Designing a minibinder against leukocyte cell-derived chemotaxin-2

Our target was leukocyte cell-derived chemotaxin-2, a secreted vertebrate protein made mainly in the liver. The site consisted mostly of loops, with a short helical stretch and a little strand surface, and it mixed aromatic rings with polar and positively charged side chains.

The target had this sequence: MFSTGVLLSAVLISTALAGPWANICAGKSSNEIRTCDSHGCGQYTAQRTHRLHQGVDVLCSDGATVYAPFTGMIVGQEKPYKNKNAINNGVRISGRGFCIKMFYIKPIKYKGSIKKGEKLGTLLPLQKVYPGIQSHIHIENCDLSNPTMYL

The 70-residue minibinder started from this one: VNPNLSIDENAKLAAREFLKAGKIDVSKVKKMQVLIKKGNRVALQFEKGGLKYYLAAIFEDGKVLILDPQ

The predicted pose of the binder on its target:
């Protein structure tokens, strides 16, 4: 795959190659990565306060249905923050050689099987915490490696 | 929260305490500014080492919570 950054621009000879993960957000034709806004940028290794971004931000509207990217098991709850807030929820999912955490989701359940493309939950209201952010799901590999190629 | 200070000033003070608690040398923090205010939510930007960083401040019940984007 030629990673030129012009996939949507339909460069001369390139075709978009979808990764192995299903579309994660209802109403989206692909897993688009958040660009930059008043709260930073969404790509892997974008700046964060104490570290580089350990995952990728996949665009998704507040309240939208979220789907499982692959078949596997929901292993448990994953809360991104220590303090109570409107977006402090998520899950860990393992299967098919993948292990990921997905933040900002109210899941339908915290344990059990789930199939690729099946409803996982709904996106929590990011605008209530980060006004003006491009609303998204945060996805990271359990080993903190770059998940971008799987989207 | 200090009631004698603006929401902007309180957000900046809380952000500096959050950074200090996270072992950031706050003497190297520059250009801390409010980018967005919406109700009791504040988006903050600051610079360190020539790079831009972002925090959110959420005001509720006389308290302020600082969150950094994941």
């Amino acid at each position: 795959m030629f990673s030129t950054g012009v996939l949507l621009s339909a460069v001369l000879i390139s075709t978009a190659l979808a990764g192995p993960w299903a579309n994660i957000c209802a109403g989206k034709s692909s897993n688009e990565i958040r660009t930059c806004d008043s709260h930073g940028c969404g790509q892997y290794t974008a700046q964060r306060t104490h570290r580089l971004h350990q995952g990728v931000d996949v665009l998704c509207s507040d309240g939208a249905t979220v789907y499982a990217p692959f078949t596997g098991m929901i292993v448990g709850q994953e809360k991104p923050y220590k303090n109570k807030n409107a977006i402090n929820n998520g899950v860990r999912i393992s299967g098919r050689g993948f292990c990921i955490k997905m933040f900002y989701i109210k899941p339908i359940k915290y344990k059990g099987s789930i199939k690729k493309g099946e409803k996982l939950g709904t996106l929590l209201p990011l605008q209530k915490v980060y006004p003006g952010i491009q609303s998204h799901i945060h996805i990271e590999n359990c080993d903190l490696s770059n998940p971008t190629m799987y989207l | 929260v200090n009631p004698n200070l603006s929401i902007d000033e309180n957000a900046k003070l809380a952000a500096r305490e959050f950074l200090k608690a996270g072992k950031i040398d706050v003497s190297k923090v520059k250009k801390m500014q409010v980018l967005i205010k919406k109700g009791n939510r504040v988006a903050l930007q600051f610079e360190k080492g020539g790079l831009k960083y972002y925090l959110a401040a959420i005001f509720e019940d006389g308290k302020v919570l600082i969150l950094d984007p994941q």

Every structure and binding effect here was computed, and none was observed in an experiment.

In the starting model, the binder's four strands met the target around S38, T49, Y81 and Y130, while its tail reached toward target Y104 and H138. Each step made one substitution in the working design, meaning the best binder up to that point.

We began with L to F at position 67, on the binder's fourth strand. In summary, the prediction was an improvement. Leucine had rested against target Y81, N85 and Y130, and phenylalanine kept those neighbours while also reaching N83 and V129. A broad, flat ring probably filled the space beside the target's tyrosines more completely. F67 was carried into the working design.

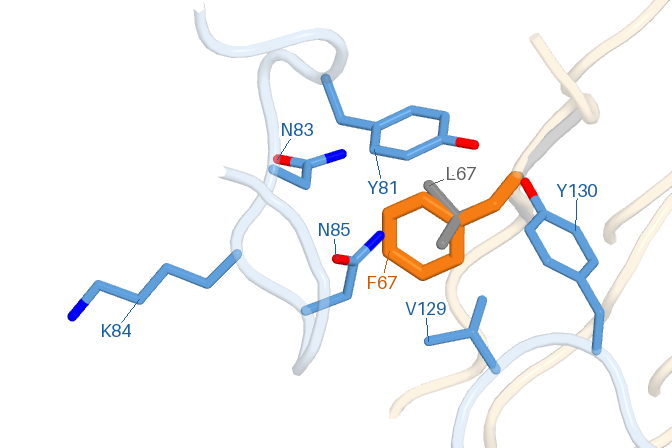
L to F at binder position 67, with the old side chain in gray, the new one in orange, and target Y81, N83, N85, V129 and Y130 in blue. Dashes in these pictures mark polar contacts in a single prediction; a bond that most other predictions lack is treated as absent in the text.

Next came A to T at position 43, on the second strand. As a result, predicted affinity decreased. Alanine had only grazed target H39, whereas threonine pressed against it and formed a hydrogen bond. That bond may not have repaid the cost of fitting a branched, polar group into a small space. We kept alanine.

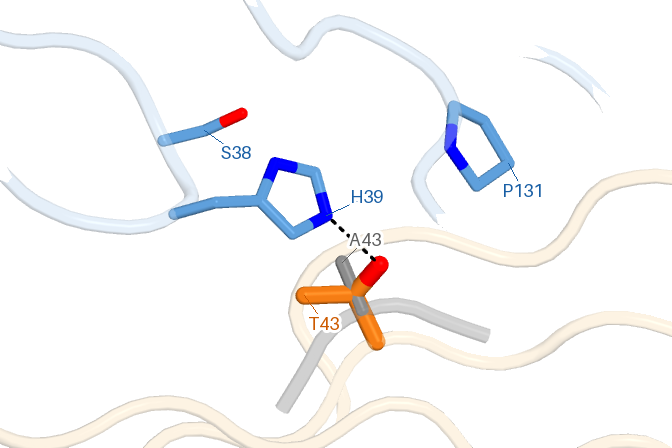
A to T at position 43, beside target S38, H39 and P131.

With P to I at position 69, in the tail, the binder's modelled hold on the target was essentially unchanged. Isoleucine kept proline's contact with target Y130, added a backbone hydrogen bond to it and reached R48. Meanwhile, binder D68 lost its backbone bonds to target Y81 and Y130. Gains and losses plausibly cancelled, and proline stayed.

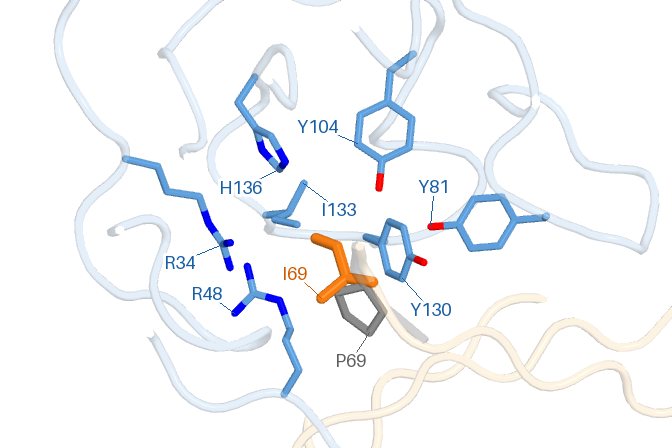
P to I at position 69, with target residues including R48, Y81 and Y130.

The effect of Y to W at position 54, on the third strand, was predicted to be neutral against the working design. Both rings lay along target S38, H39 and G40, and the variant also showed a backbone hydrogen bond to target T49. Either aromatic seemed able to cover this loop, so tyrosine remained.

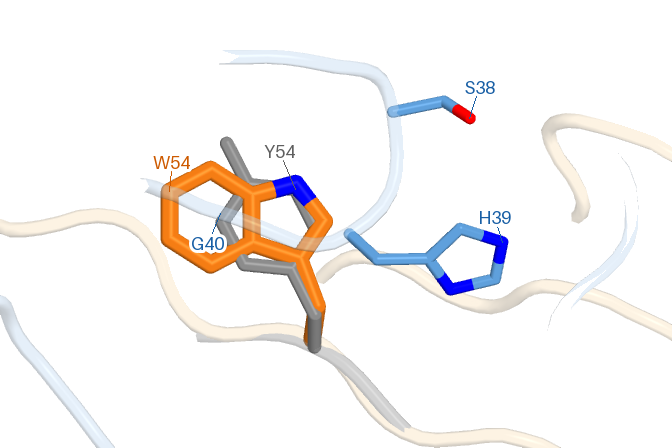
Y to W at position 54, beside target S38, H39 and G40.

On the same strand came I to L at position 58. The computed verdict was an equivalent binder. Isoleucine had leaned on target V129, while leucine only brushed N85 and K128. That particular contact with V129 appeared dispensable, but with nothing gained, we kept isoleucine.

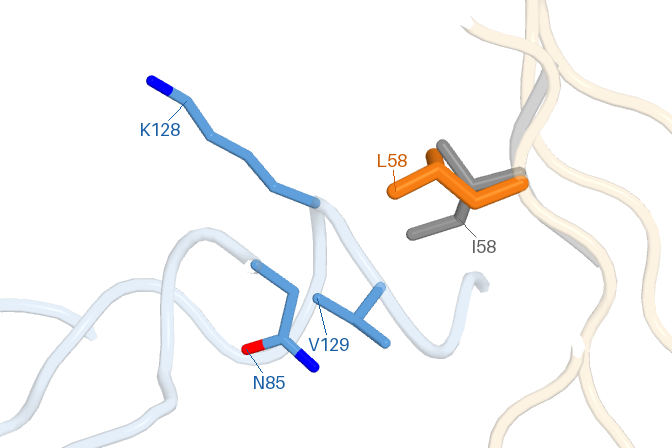
I to L at position 58, near target N85, K128 and V129.

Then came R to K at position 41, on the second strand. The prediction amounted to a neutral change. Lysine lost arginine's hydrogen bond to the backbone of target Q127 but still lay against K128 and P131. A long, flexible, positive side chain apparently served without that bond. Arginine stayed.

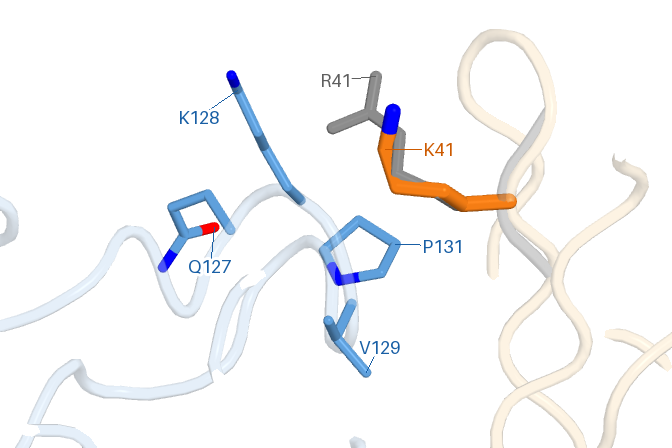
R to K at position 41, with target Q127, K128, V129 and P131.

We returned to the fourth strand for F to Q at position 67, and predicted affinity fell sharply. Glutamine still touched target Y81 and Y130 and made hydrogen bonds to N85 and Y130, but it gave up the ring's reach to N83 and V129. Contacts shifted elsewhere too, with binder R41 losing its bond to target Q127. Polar bonds seemed a poor exchange for a broad nonpolar surface, and F67 was retained.

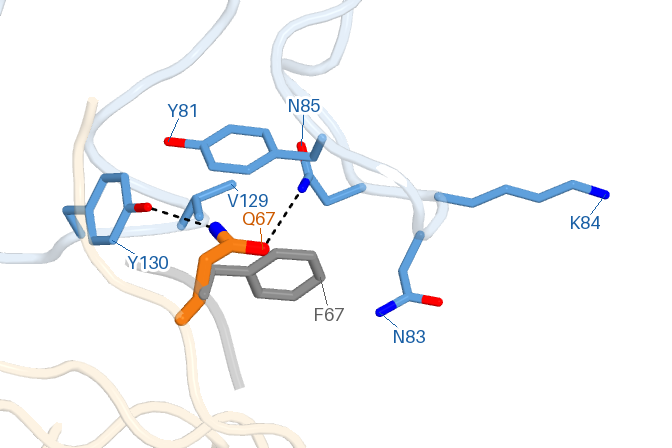
F to Q at position 67, among target Y81, N83, N85, V129 and Y130.

With A to L at position 56, on the third strand, the modelled hold was far weaker. Alanine had sat against target Y130, and leucine reached V129 as well. However, binder I58 lost its own contact with V129, and binder D68 lost its backbone bonds to target Y81 and Y130. Despite some new contacts elsewhere, the extra bulk probably disturbed a close fit. We kept alanine.

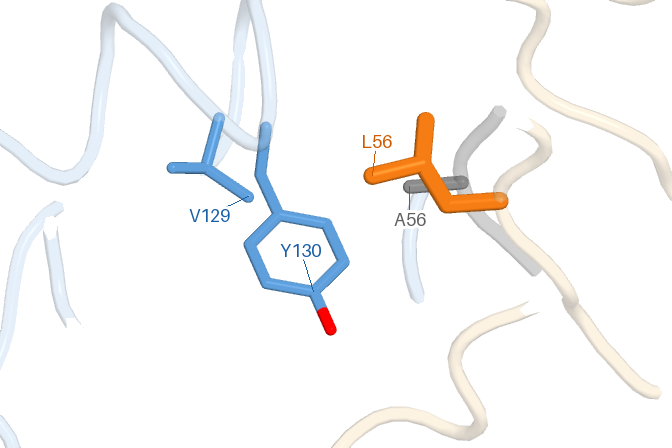
A to L at position 56, beside target V129 and Y130.

The effect of Q to F at position 70, the tip of the tail, was computed to be neutral. Phenylalanine gave up glutamine's hydrogen bond to the backbone of target P80 but remained among P80, Y81, F103 and H138. Its own backbone still bonded to target R48, H53 and Y104. This aromatic recess seemed to accept either uncharged side chain, and glutamine stayed.

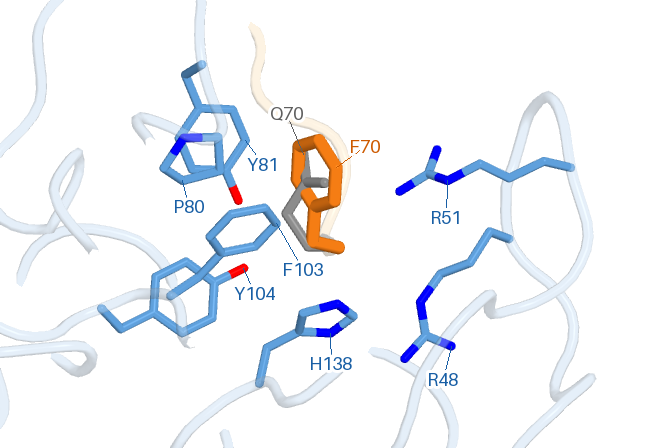
Q to F at position 70, among target P80, Y81, F103, Y104 and H138.

The next substitution was F to D at position 67. The predicted verdict was a severely impaired binder. Of the ring's target neighbours, aspartate kept only Y130, to which it made a hydrogen bond, and binder R41 again lost its bond to target Q127. A short, charged group is costly to remove from water and covers little surface. Together with glutamine, it suggested that this strand position needed nonpolar bulk, and F67 remained.

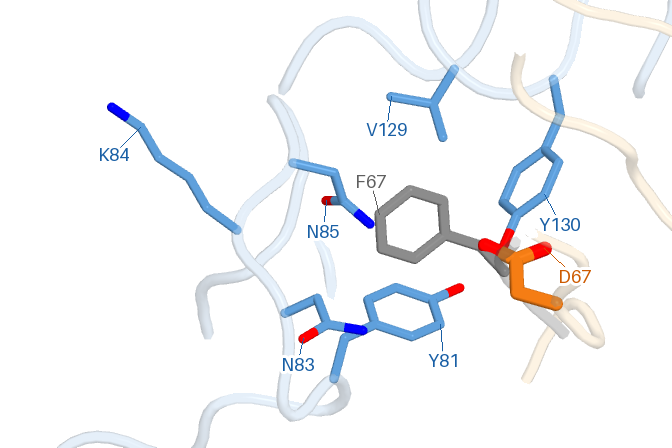
F to D at position 67, with target Y81, N83, N85, V129 and Y130.

For Y to I at position 54, on the third strand, the prediction was a large setback. Isoleucine still met target S38 and H39 but no longer G40, and binder R41 came away from target P131. Since tryptophan had been tolerated here, a flat ring probably mattered more than hydrophobicity alone. We kept tyrosine.

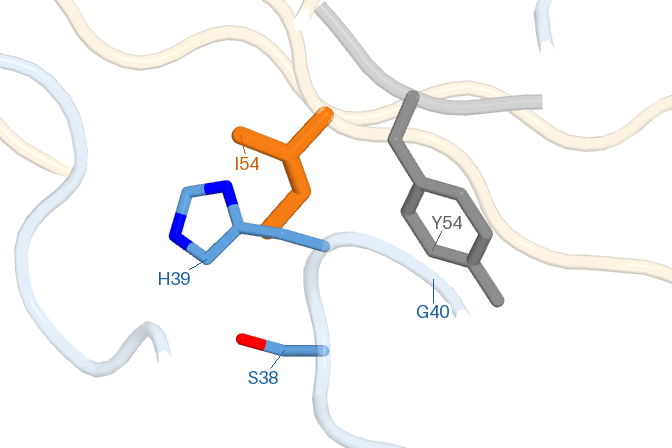
Y to I at position 54, beside target S38, H39 and G40.

Back in the tail came Q to E at position 70, and as a result expected affinity decreased. Glutamate occupied the same recess and gained a salt bridge with target R51, but it lost the bond to the backbone of P80 and brought its negative charge near target E140. Binder D68 also lost its backbone bond to target Y81. Because phenylalanine had shed the P80 bond harmlessly, the charge was the likelier cause. Glutamine stayed.

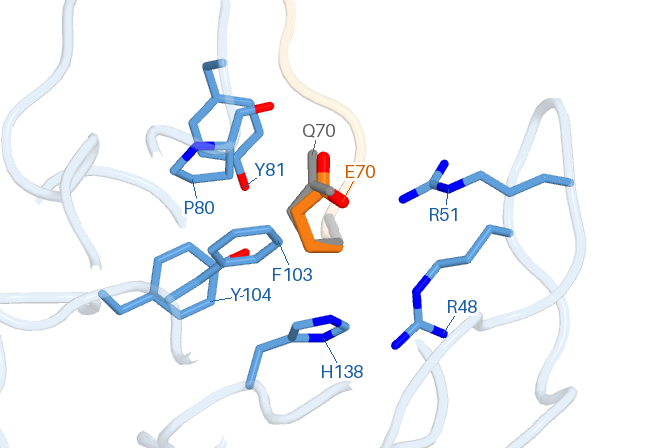
Q to E at position 70, with target R51, P80, Y81, Y104 and H138.

With R to W at position 41, on the second strand, the predicted hold was much weaker. Arginine had lain along target K128 and P131 and bonded to Q127, but the variant could not be placed reliably, so it offered no contacts to compare. Given that lysine was tolerated, a rigid, bulky ring may simply not have fitted. Arginine was retained.

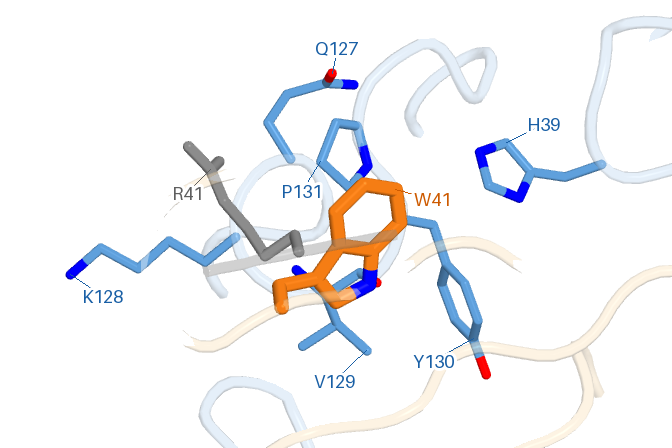
R to W at position 41, with target Q127, K128, V129 and P131.

The effect of D to T at position 68, in the tail, was a predicted improvement over the working design. Aspartate had made a hydrogen bond to target T49 and a salt bridge with R51. Threonine gave up both, nestled against T49 and preserved the backbone bonds to target Y81 and Y130. Binder Q70 also switched a backbone bond from target H53 to R51. An uncharged side chain may have been cheaper to bury, though the contacts did not settle the reason. T68 joined F67 in the working design.

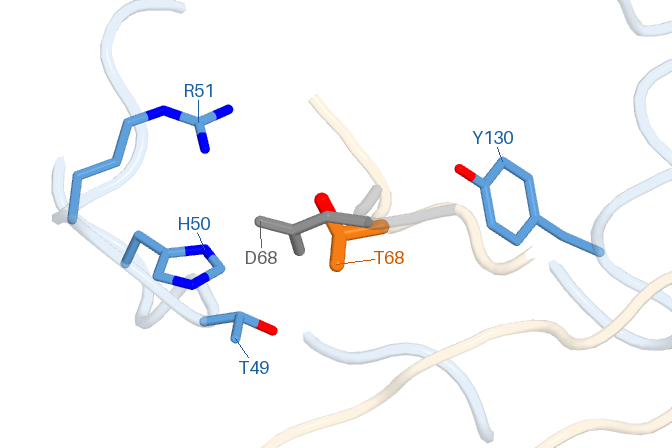
D to T at position 68, near target T49, H50, R51 and Y130.

We moved to the first strand for K to A at position 38. The computed verdict was a comparable binder. Alanine touched target P131 just as lysine had, suggesting that the contact came from the base of the side chain and that the charged tip added little. Lysine stayed.

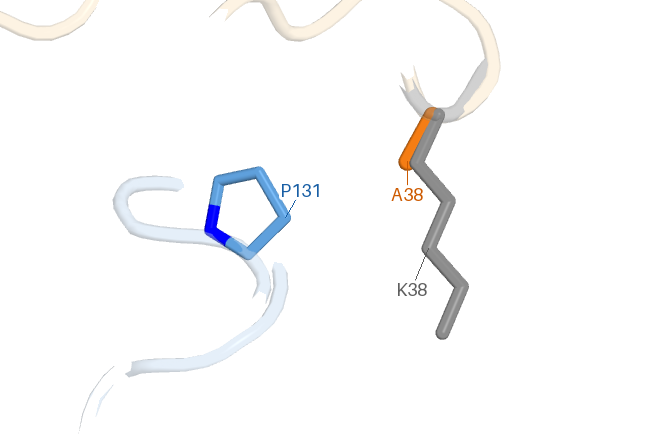
K to A at position 38, beside target P131.

For Y to S at position 53, on the third strand, the prediction was a neutral change. Tyrosine had spread across target Q47, R48 and T49. Serine instead made a hydrogen bond to the backbone of R48, while binder L51 picked up contact with target Q47. These replacements may have made up for the ring. We kept tyrosine.

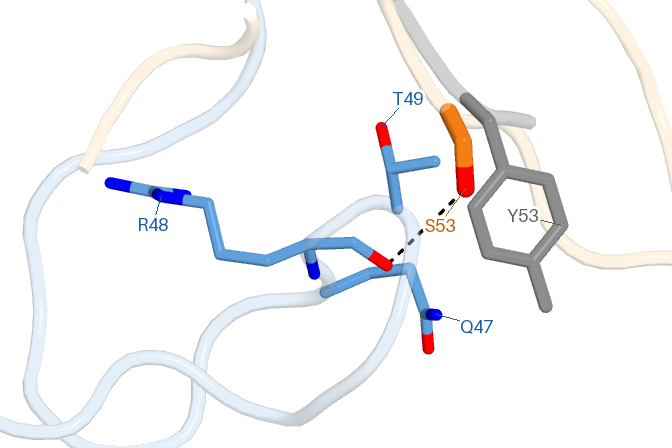
Y to S at position 53, with target Q47, R48 and T49.

After F to N at position 18, in the first helix, predicted affinity held. Phenylalanine had rested on target H50, whereas asparagine found no lasting partner on the target. In the tail, binder T68 left target T49, and binder Q70 moved a backbone bond from target R51 back to H53. The ring's contact with H50 seemed to contribute little, and the working design was left as it was.

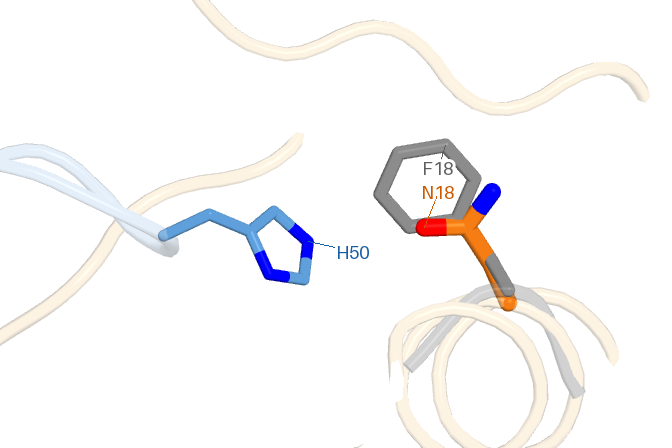
F to N at position 18, beside target H50.

The effect of I to L at position 24, in a binder loop, was modelled as neutral. Isoleucine had sat against target H50, while leucine only skimmed T49 and H50. This again suggested a forgiving edge of the interface around H50. Isoleucine remained.

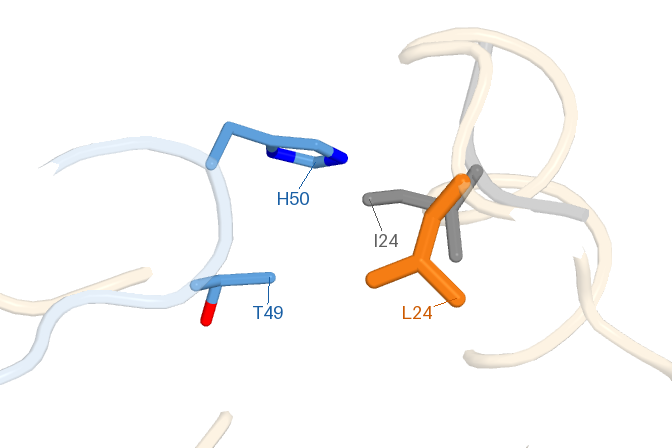
I to L at position 24, near target T49 and H50.

Then came L to E at position 55, on the third strand. The predicted verdict was a greatly impaired binder. Leucine had made only glancing contact with target T49, and the variant had no dependable placement, so the contacts did not explain the loss. Side chains alternate sides along a strand, and with positions 54 and 56 facing the target, glutamate may have put a charge into the binder's own core. We kept leucine.

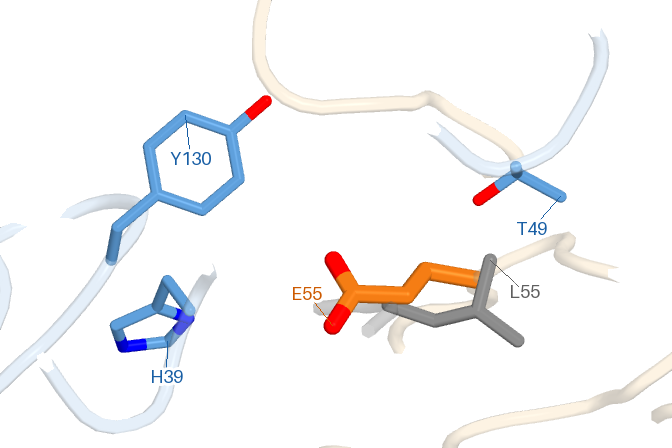
L to E at position 55, with target H39, T49 and Y130.

The best design overall therefore carried L to F at position 67 and D to T at position 68. It was predicted to bind better than the start, and its interface was modelled with confidence.

Its sequence was: VNPNLSIDENAKLAAREFLKAGKIDVSKVKKMQVLIKKGNRVALQFEKGGLKYYLAAIFEDGKVLIFTPQ

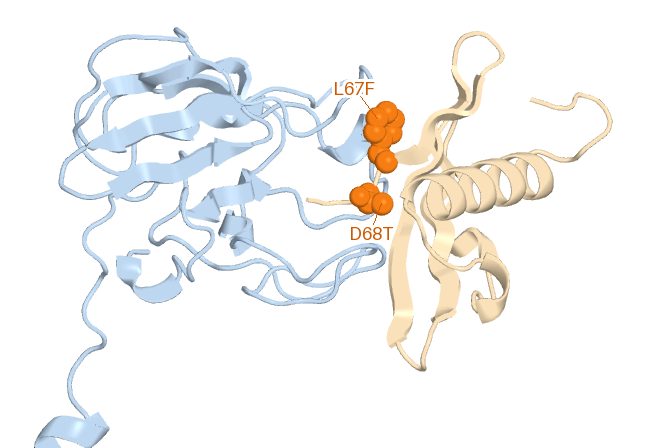
The whole final complex, with the target in pale blue, the binder in pale orange, and the side chains changed from the start, F67 and T68, as orange spheres.

So what did this target want from a binder? The predictions favored an interface carried by the strands and tail. At binder position 67 they favored a large nonpolar side chain against target Y81, V129 and Y130, with phenylalanine the best of those tried. They favored an aromatic ring at position 54, over the target's S38 to G40 loop, and a flexible, positive side chain at 41. In the tail, they preferred threonine to aspartate at 68 and an uncharged residue at 70, even though the acidic alternatives offered salt bridges. Positions 18, 24, 38, 53, 58 and 69 each tolerated the one substitution tried.

The predictions argued against glutamine or aspartate at 67, isoleucine at 54, tryptophan at 41, glutamate at 55 or 70, and enlarging the alanines at 43 and 56. Several of those substitutions added hydrogen bonds or a salt bridge and still lowered predicted affinity, so on this surface a new polar contact seemed to count for less than a side chain that fitted its space.